A helical minibinder against a bacterial J domain-containing protein

The surface covered by the binder was made of two helices of the target, a bacterial J domain-containing protein, and the loop between them. Arginines and histidines gave it a basic character, with patches of nonpolar side chains in between. The 76-residue binder lay against it with two helices of its own. All structures and binding outcomes here came from computational prediction, and none was measured experimentally.

Target sequence: MTYDDLKKALHQFGFHESDRLSIRQIRQRHRQLVRKHHPDANSNADPEQIRQLNAAARLLMDYLQDYHFAFSAEEFYQQRPEERLRQQFSWDPVWAGKKES

Starting binder sequence: SSEKEKEERRKELRERMRKLRHMAYQVNKVYKQYIEFAKDTGESEEVVRAIDEDRAEYYFMVMKRYYAVKDAYENV

Predicted structure:
């Protein structure tokens, strides 16, 4: 796999290489694009376009399968900024007092 | 000439039927690849079923056109 292969697959999905994407977003886009090649959405429908999308999806997932994720607190809170806010205000009864006893 | 025109129309309709049967085959093939990929990458059974429903819908649209062309062919 080359970077040009990866970039081409991203562009086939209408993504840009600077985008931050989840696996869920890639899977959702795959199905969305495949459905756009149905005859009711495309008067020039061609199943070969679906084959090309499947190949691009496989390339993207192959890249992600070997991707090395970081599990530090810093990385966690970058991914979940709402959790950072929740933790910062857990001492404040106004923010933390949603529960009944 | 009228018979010649009918024979040319039959040839056209036979070719359209052949292309539609090939398209139906390709639809099943590319969706089976997609379904296999979805299973291999850990999609839920629910999602796999939804993809197969999309396949069936596309296949049905193609076969509906096929039978419409077949009816026209039989009535030339």
């Amino acid at each position: 796999m080359t970077y040009d292969d990866l970039k081409k697959a991203l562009h086939q999905f209408g993504f840009h290489e600077s985008d931050r994407l989840s696996i869920r977003q890639i899977r959702q886009r795959h199905r969305q694009l495949v459905r756009k090649h149905h005859p009711d959405a495309n008067s020039n429908a061609d199943p070969e376009q679906i084959r090309q999308l499947n190949a691009a999806a496989r390339l993207l997932m192959d890249y992600l399968q070997d991707y090395h994720f970081a599990f530090s607190a810093e990385e966690f809170y970058q991914q979940r900024p709402e959790e950072r806010l929740r933790q910062q205000f857990s001492w404040d009864p106004v923010w933390a007092g949603k529960k009944e006893s | 000439s009228s018979e010649k025109e009918k024979e040319e129309r039959r040839k056209e309709l036979r070719e359209r039927m052949r292309k539609l049967r090939h398209m139906a085959y390709q639809v099943n093939k590319v969706y089976k690849q997609y379904i296999e990929f979805a299973k291999d990458t850990g999609e839920s059974e629910e999602v796999v079923r939804a993809i197969d429903e999309d396949r069936a819908e596309y296949y049905f649209m193609v076969m509906k056109r096929y039978y419409a062309v077949k009816d026209a062919y039989e009535n030339v």

The first mutant, Y34W, was a much poorer predicted binder than the starting design. The binder's Tyr34, on its first helix, had nestled among the target's His30, Arg31, Val34 and Asn54 and hydrogen-bonded to the Arg31 backbone. With tryptophan, the binder could not be placed reliably. The larger ring lacks the hydroxyl and probably suited neither the space nor the bond.

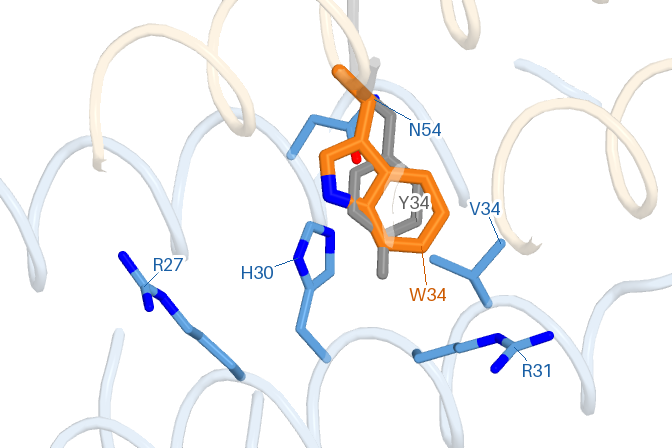
Y34W near the target's His30, Arg31, Val34 and Asn54, with the old side chain gray, the new one orange and target residues blue. Each close-up shows one of several predicted models, with close polar atoms joined by dashes; some don't hold up in repeat predictions, and the text doesn't count them.

Y34K also gave a much poorer predicted binder, with no dependable placement. Lysine removes the ring and brings positive charge toward the target's Arg31. Together, the two mutants suggested that this site needed tyrosine's particular shape and hydroxyl.

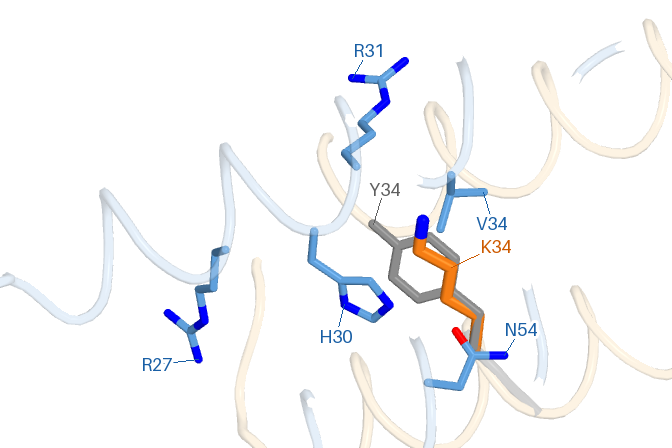
Y34K overlaid on the earlier pose, near the target's His30, Arg31 and Val34.

With Q33A+F37Y, both on the first helix, the design became a far poorer predicted binder. Binder position 33 only grazed the target before and after. The binder's Phe37 had rested against the target's His30, Ala57, Arg58 and Met61; tyrosine hydrogen-bonded to the Ala57 backbone but lost His30. The hydroxyl may have displaced the ring, although neither change was tested alone.

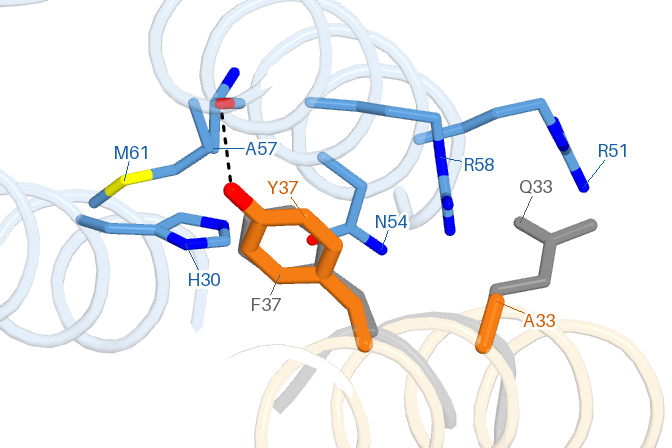
Q33A+F37Y with the target's His30, Asn54, Ala57, Arg58 and Met61.

V27I+R65Q made a much poorer predicted binder. On the binder's first helix, Val27 had touched the target's Pro47, but isoleucine held no lasting contact, and the binder's Val30 lost Pro47 too. Gln65, on the second helix, reached the target's Ala41, where arginine had had no regular partner. Extra bulk at 27 may have been hard to accommodate, but either change could have been responsible.

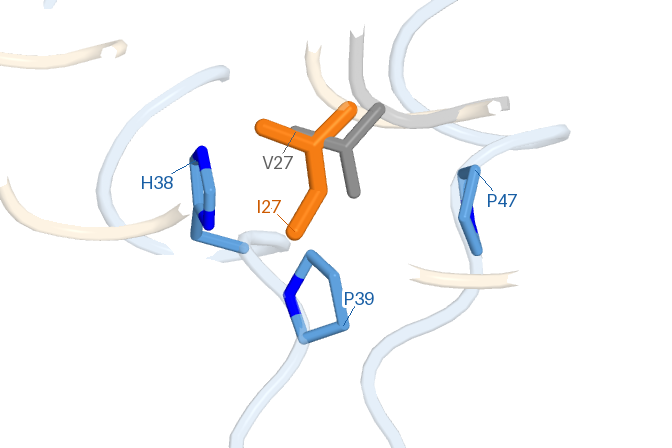
V27I with the target's His38, Pro39 and Pro47.

R65S alone was a poorer predicted binder, by a smaller margin. Neither arginine nor serine engaged the target consistently, and although the binder's Val30 again slipped off the target's Pro47, the contacts offered no clear explanation.

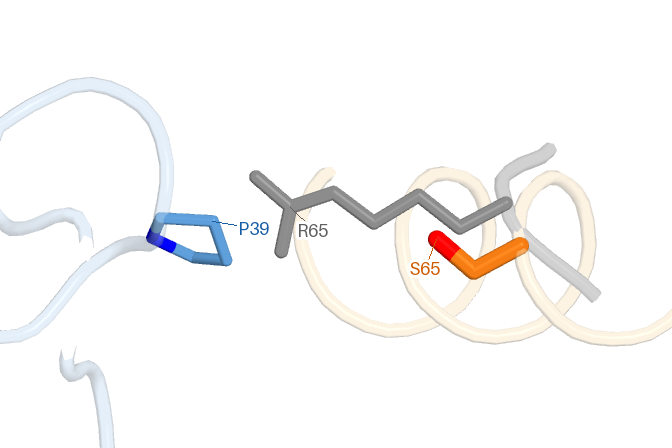
R65S near the target's Pro39.

Q33K+D40F came out a far poorer predicted binder. Both positions lay at the interface's edge on the first helix, the binder's Gln33 brushing the target's Arg51 and Asn54, and its Asp40 brushing the target's Arg58. No reliable complex emerged. Adding a positive charge and removing a negative one plausibly worked against so basic a surface.

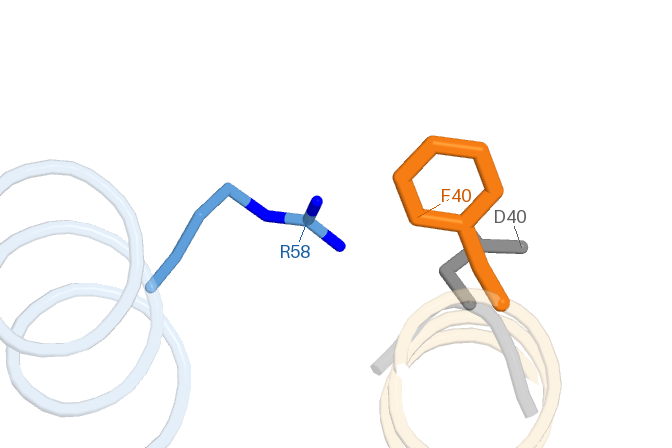
D40F overlaid on the earlier pose, beside the target's Arg58.

A much poorer predicted binder also resulted from Q26Y+Y58Q. The binder's Gln26, on the first helix, had touched the target's Pro47 and hydrogen-bonded to its Arg51. The binder's Tyr58, on the second, had covered the target's His38, Pro39 and Ile50 and bonded to its His37 backbone. The mutant's position was uncertain. Glutamine cannot supply a ring's broad packing surface, though the two losses could not be separated.

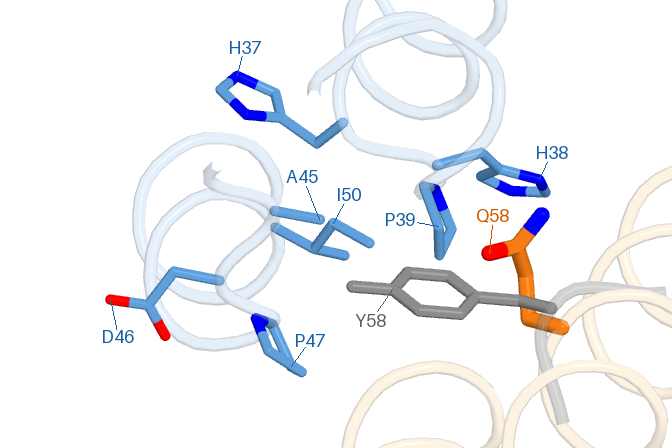
Y58Q overlaid on the earlier pose, among the target's His37, His38, Pro39 and Ile50.

V27A was a better predicted binder and replaced the starting sequence as the working design. Alanine only skimmed the target's Pro47, but the binder's Met23 gained contact with the target's Ala45, and its Glu57 formed a salt bridge with the target's Arg35. A smaller side chain may have let the helices settle more favorably, which would also fit the earlier isoleucine result.

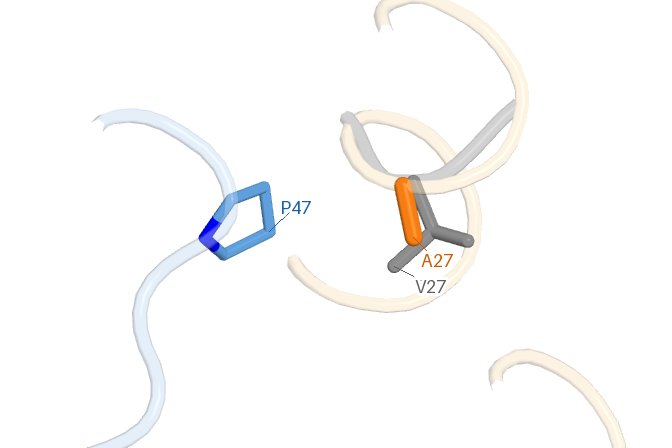
V27A beside the target's Pro47.

Added to that design, F37E+Y58L gave a poorer predicted binder. The binder's Phe37 and Tyr58 had gripped opposite ends of the site. Without them it adopted a different pose, with Glu37 against the target's Gln25 and Leu58 against the target's Leu85 and Arg86. One or both rings apparently helped fix the original orientation.

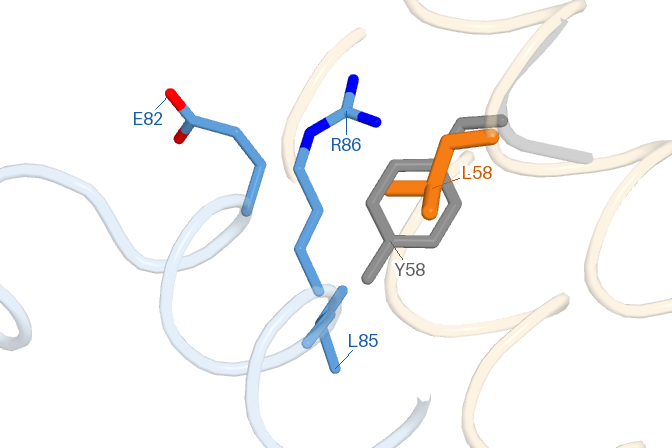
Y58L with the old binder overlaid on the new pose, near the target's Glu82, Leu85 and Arg86.

M23L+E43K was a far poorer predicted binder than the working design. The binder's Met23, on the first helix, had lain against the target's Ala45 and Pro47, while its Glu43, in the connecting loop, paired with the target's Arg27. The prediction settled on no trustworthy arrangement. Turning a salt bridge into repulsion seemed the likelier cause, though leucine's shorter reach may have contributed.

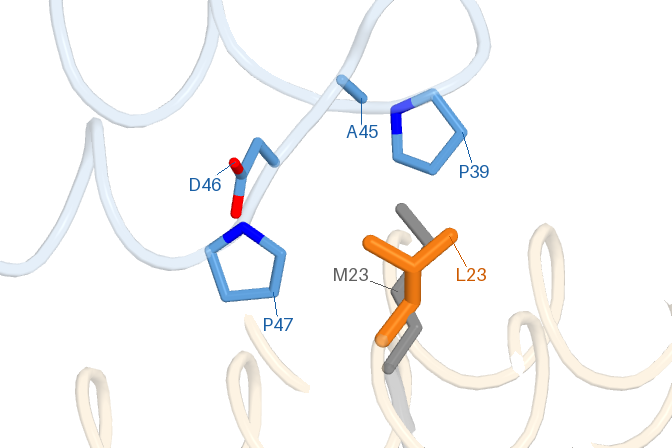
M23L overlaid on the earlier pose, near the target's Pro39, Ala45 and Pro47.

D54M+R65Q, both on the second helix, produced a much poorer predicted binder that could not be docked with confidence. The binder's Asp54 had formed salt bridges with the target's Arg31 and Arg35, whereas its Arg65 just skirted the target's Pro39. Methionine cannot balance those arginines, a plausible cost, but the change at 65 could also have mattered.

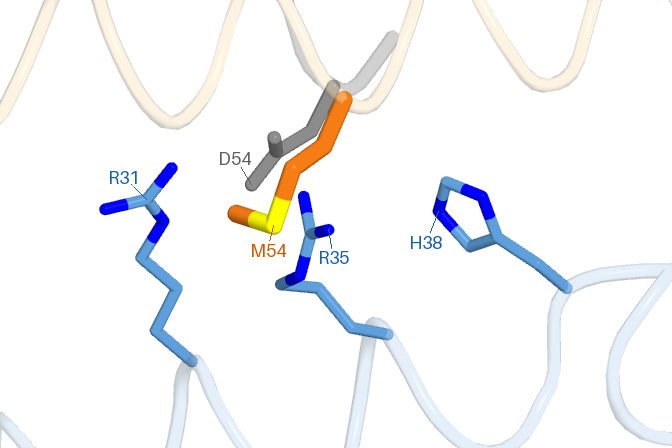
D54M overlaid on the earlier pose, with the target's Arg31, Arg35 and His38.

A50P left the design a far poorer predicted binder, without a well-defined complex. The binder's Ala50 had hardly met the target's Arg31, so the damage was probably structural. Proline lacks the backbone amide hydrogen and could have distorted the second helix just ahead of the binder's Asp54.

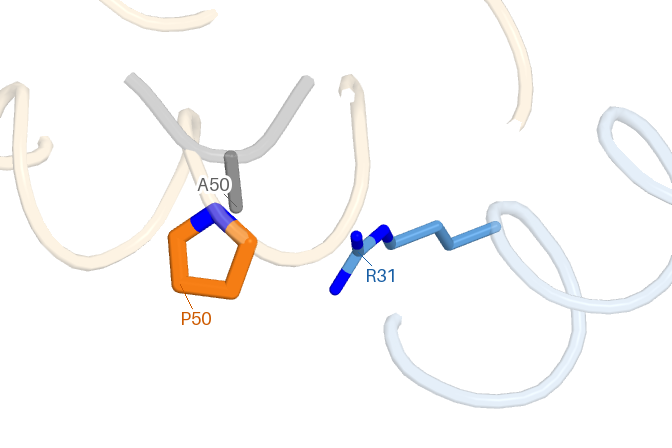
A50P overlaid on the earlier pose, near the target's Arg31.

The mutant T41V+E57P was a much poorer predicted binder, and its placement was unresolved. The binder's Thr41, at the end of the first helix, had touched the target's Met61 and made a backbone hydrogen bond with its Arg27. Valine keeps roughly that shape without the hydroxyl. Proline at binder position 57 removed the partner of the target's Arg35 and may have bent the second helix, though its effect was not isolated.

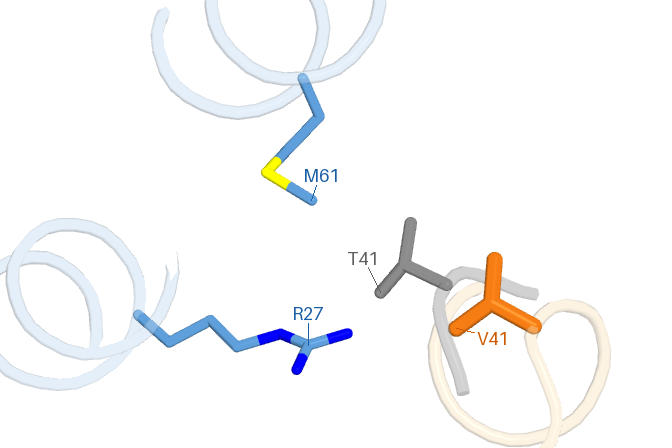
T41V overlaid on the earlier pose, with the target's Arg27 and Met61.

Y31T+A50K proved a far poorer predicted binder. The binder's Tyr31, on the first helix, had leaned on the target's Val34 and hydrogen-bonded to its His38. Threonine is probably too short for that role, and lysine at 50 would put positive charge near the target's Arg31. Either could explain why no convincing complex was found.

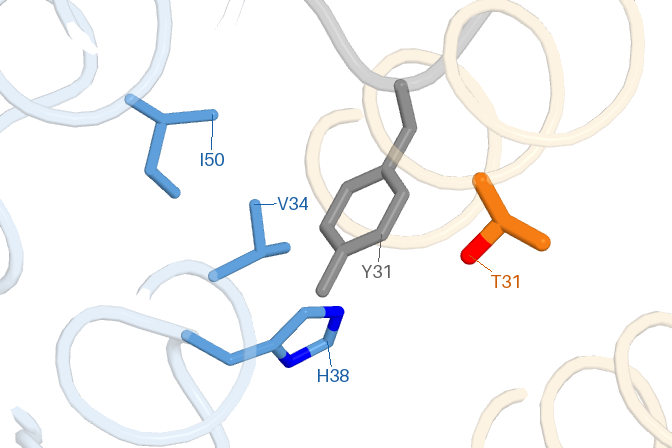
Y31T with the target's Val34, His38 and Ile50.

V30L+E57Q was a better predicted binder and became the working design, retaining V27A. On the first helix, the binder's Leu30 kept valine's contacts with the target's Ile50 and Arg51 and its backbone hydrogen bond with the target's Asn54, while also reaching the target's Pro47. The binder's Ala27 now sat against that proline, and its Tyr31 against the target's Ile50. Meanwhile the binder's Gln57 gave up the salt bridge to the target's Arg35, and its Gln26 lost the bond to the target's Arg51. Fuller nonpolar packing may have outweighed these losses, but the credit belonged to the pair.

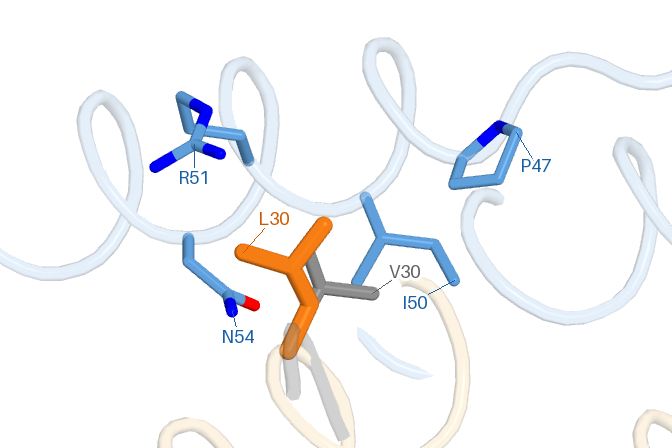
V30L with the target's Pro47, Ile50, Arg51 and Asn54.

Against this design, L30V+Y34K was a much poorer predicted binder, lacking any reliable pose. It shortened the binder's side chain facing the target's Pro47 and removed the tyrosine bonded to the target's Arg31 backbone. Y34K had been very damaging alone, so little could be learned about the return to valine.

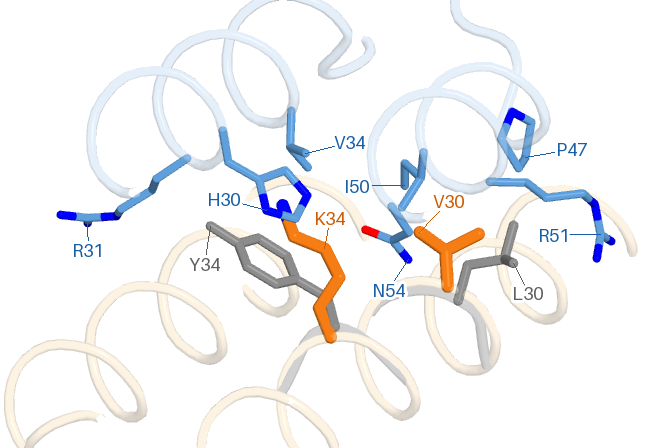
L30V+Y34K overlaid on the earlier pose, near the target's Arg31, Val34, Pro47 and Ile50.

Y34K+F37Y likewise yielded a far poorer predicted binder with an uncertain position. It altered both binder rings that touched the target's His30, and the lysine alone could probably account for the result.

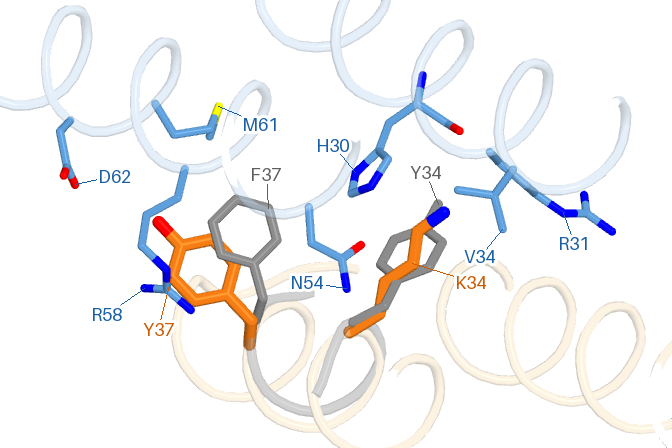
Y34K+F37Y overlaid on the earlier pose, near the target's His30, Arg31, Arg58 and Met61.

The best design overall was V27A+V30L+E57Q, a better predicted binder than the start, with a confidently modelled interface.

Final binder sequence: SSEKEKEERRKELRERMRKLRHMAYQANKLYKQYIEFAKDTGESEEVVRAIDEDRAQYYFMVMKRYYAVKDAYENV

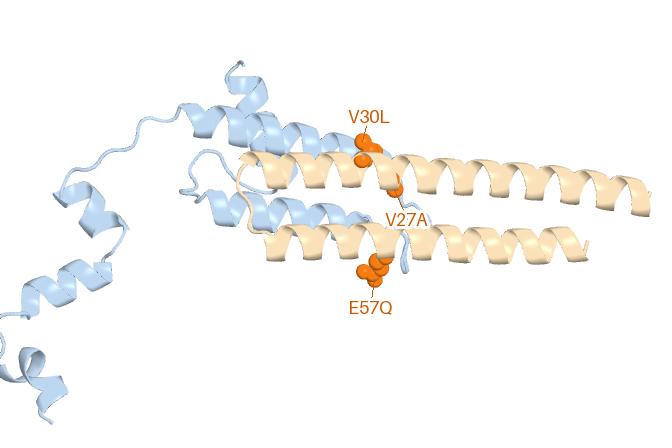
The final complex, with the target pale blue, the binder pale orange and side chains that differ from the start as orange spheres.

For this target, the predictions favored an aromatic core, most clearly tyrosine at binder position 34, against the target's His30, Arg31 and Val34. Paired changes also supported keeping the binder's Tyr31, Phe37 and Tyr58. Around the target's Pro47 and Ile50, they favored a small alanine at binder position 27 and leucine at 30, the latter introduced together with glutamine at 57. The binder's Glu43 and Asp54 supplied acidic partners for the target's Arg27, Arg31 and Arg35, and its Arg65, finally hydrogen-bonded to the target's Pro39 backbone, seemed worth retaining. The predictions disfavored replacing the rings, adding lysine near the target's arginines and putting proline into the binder's second helix.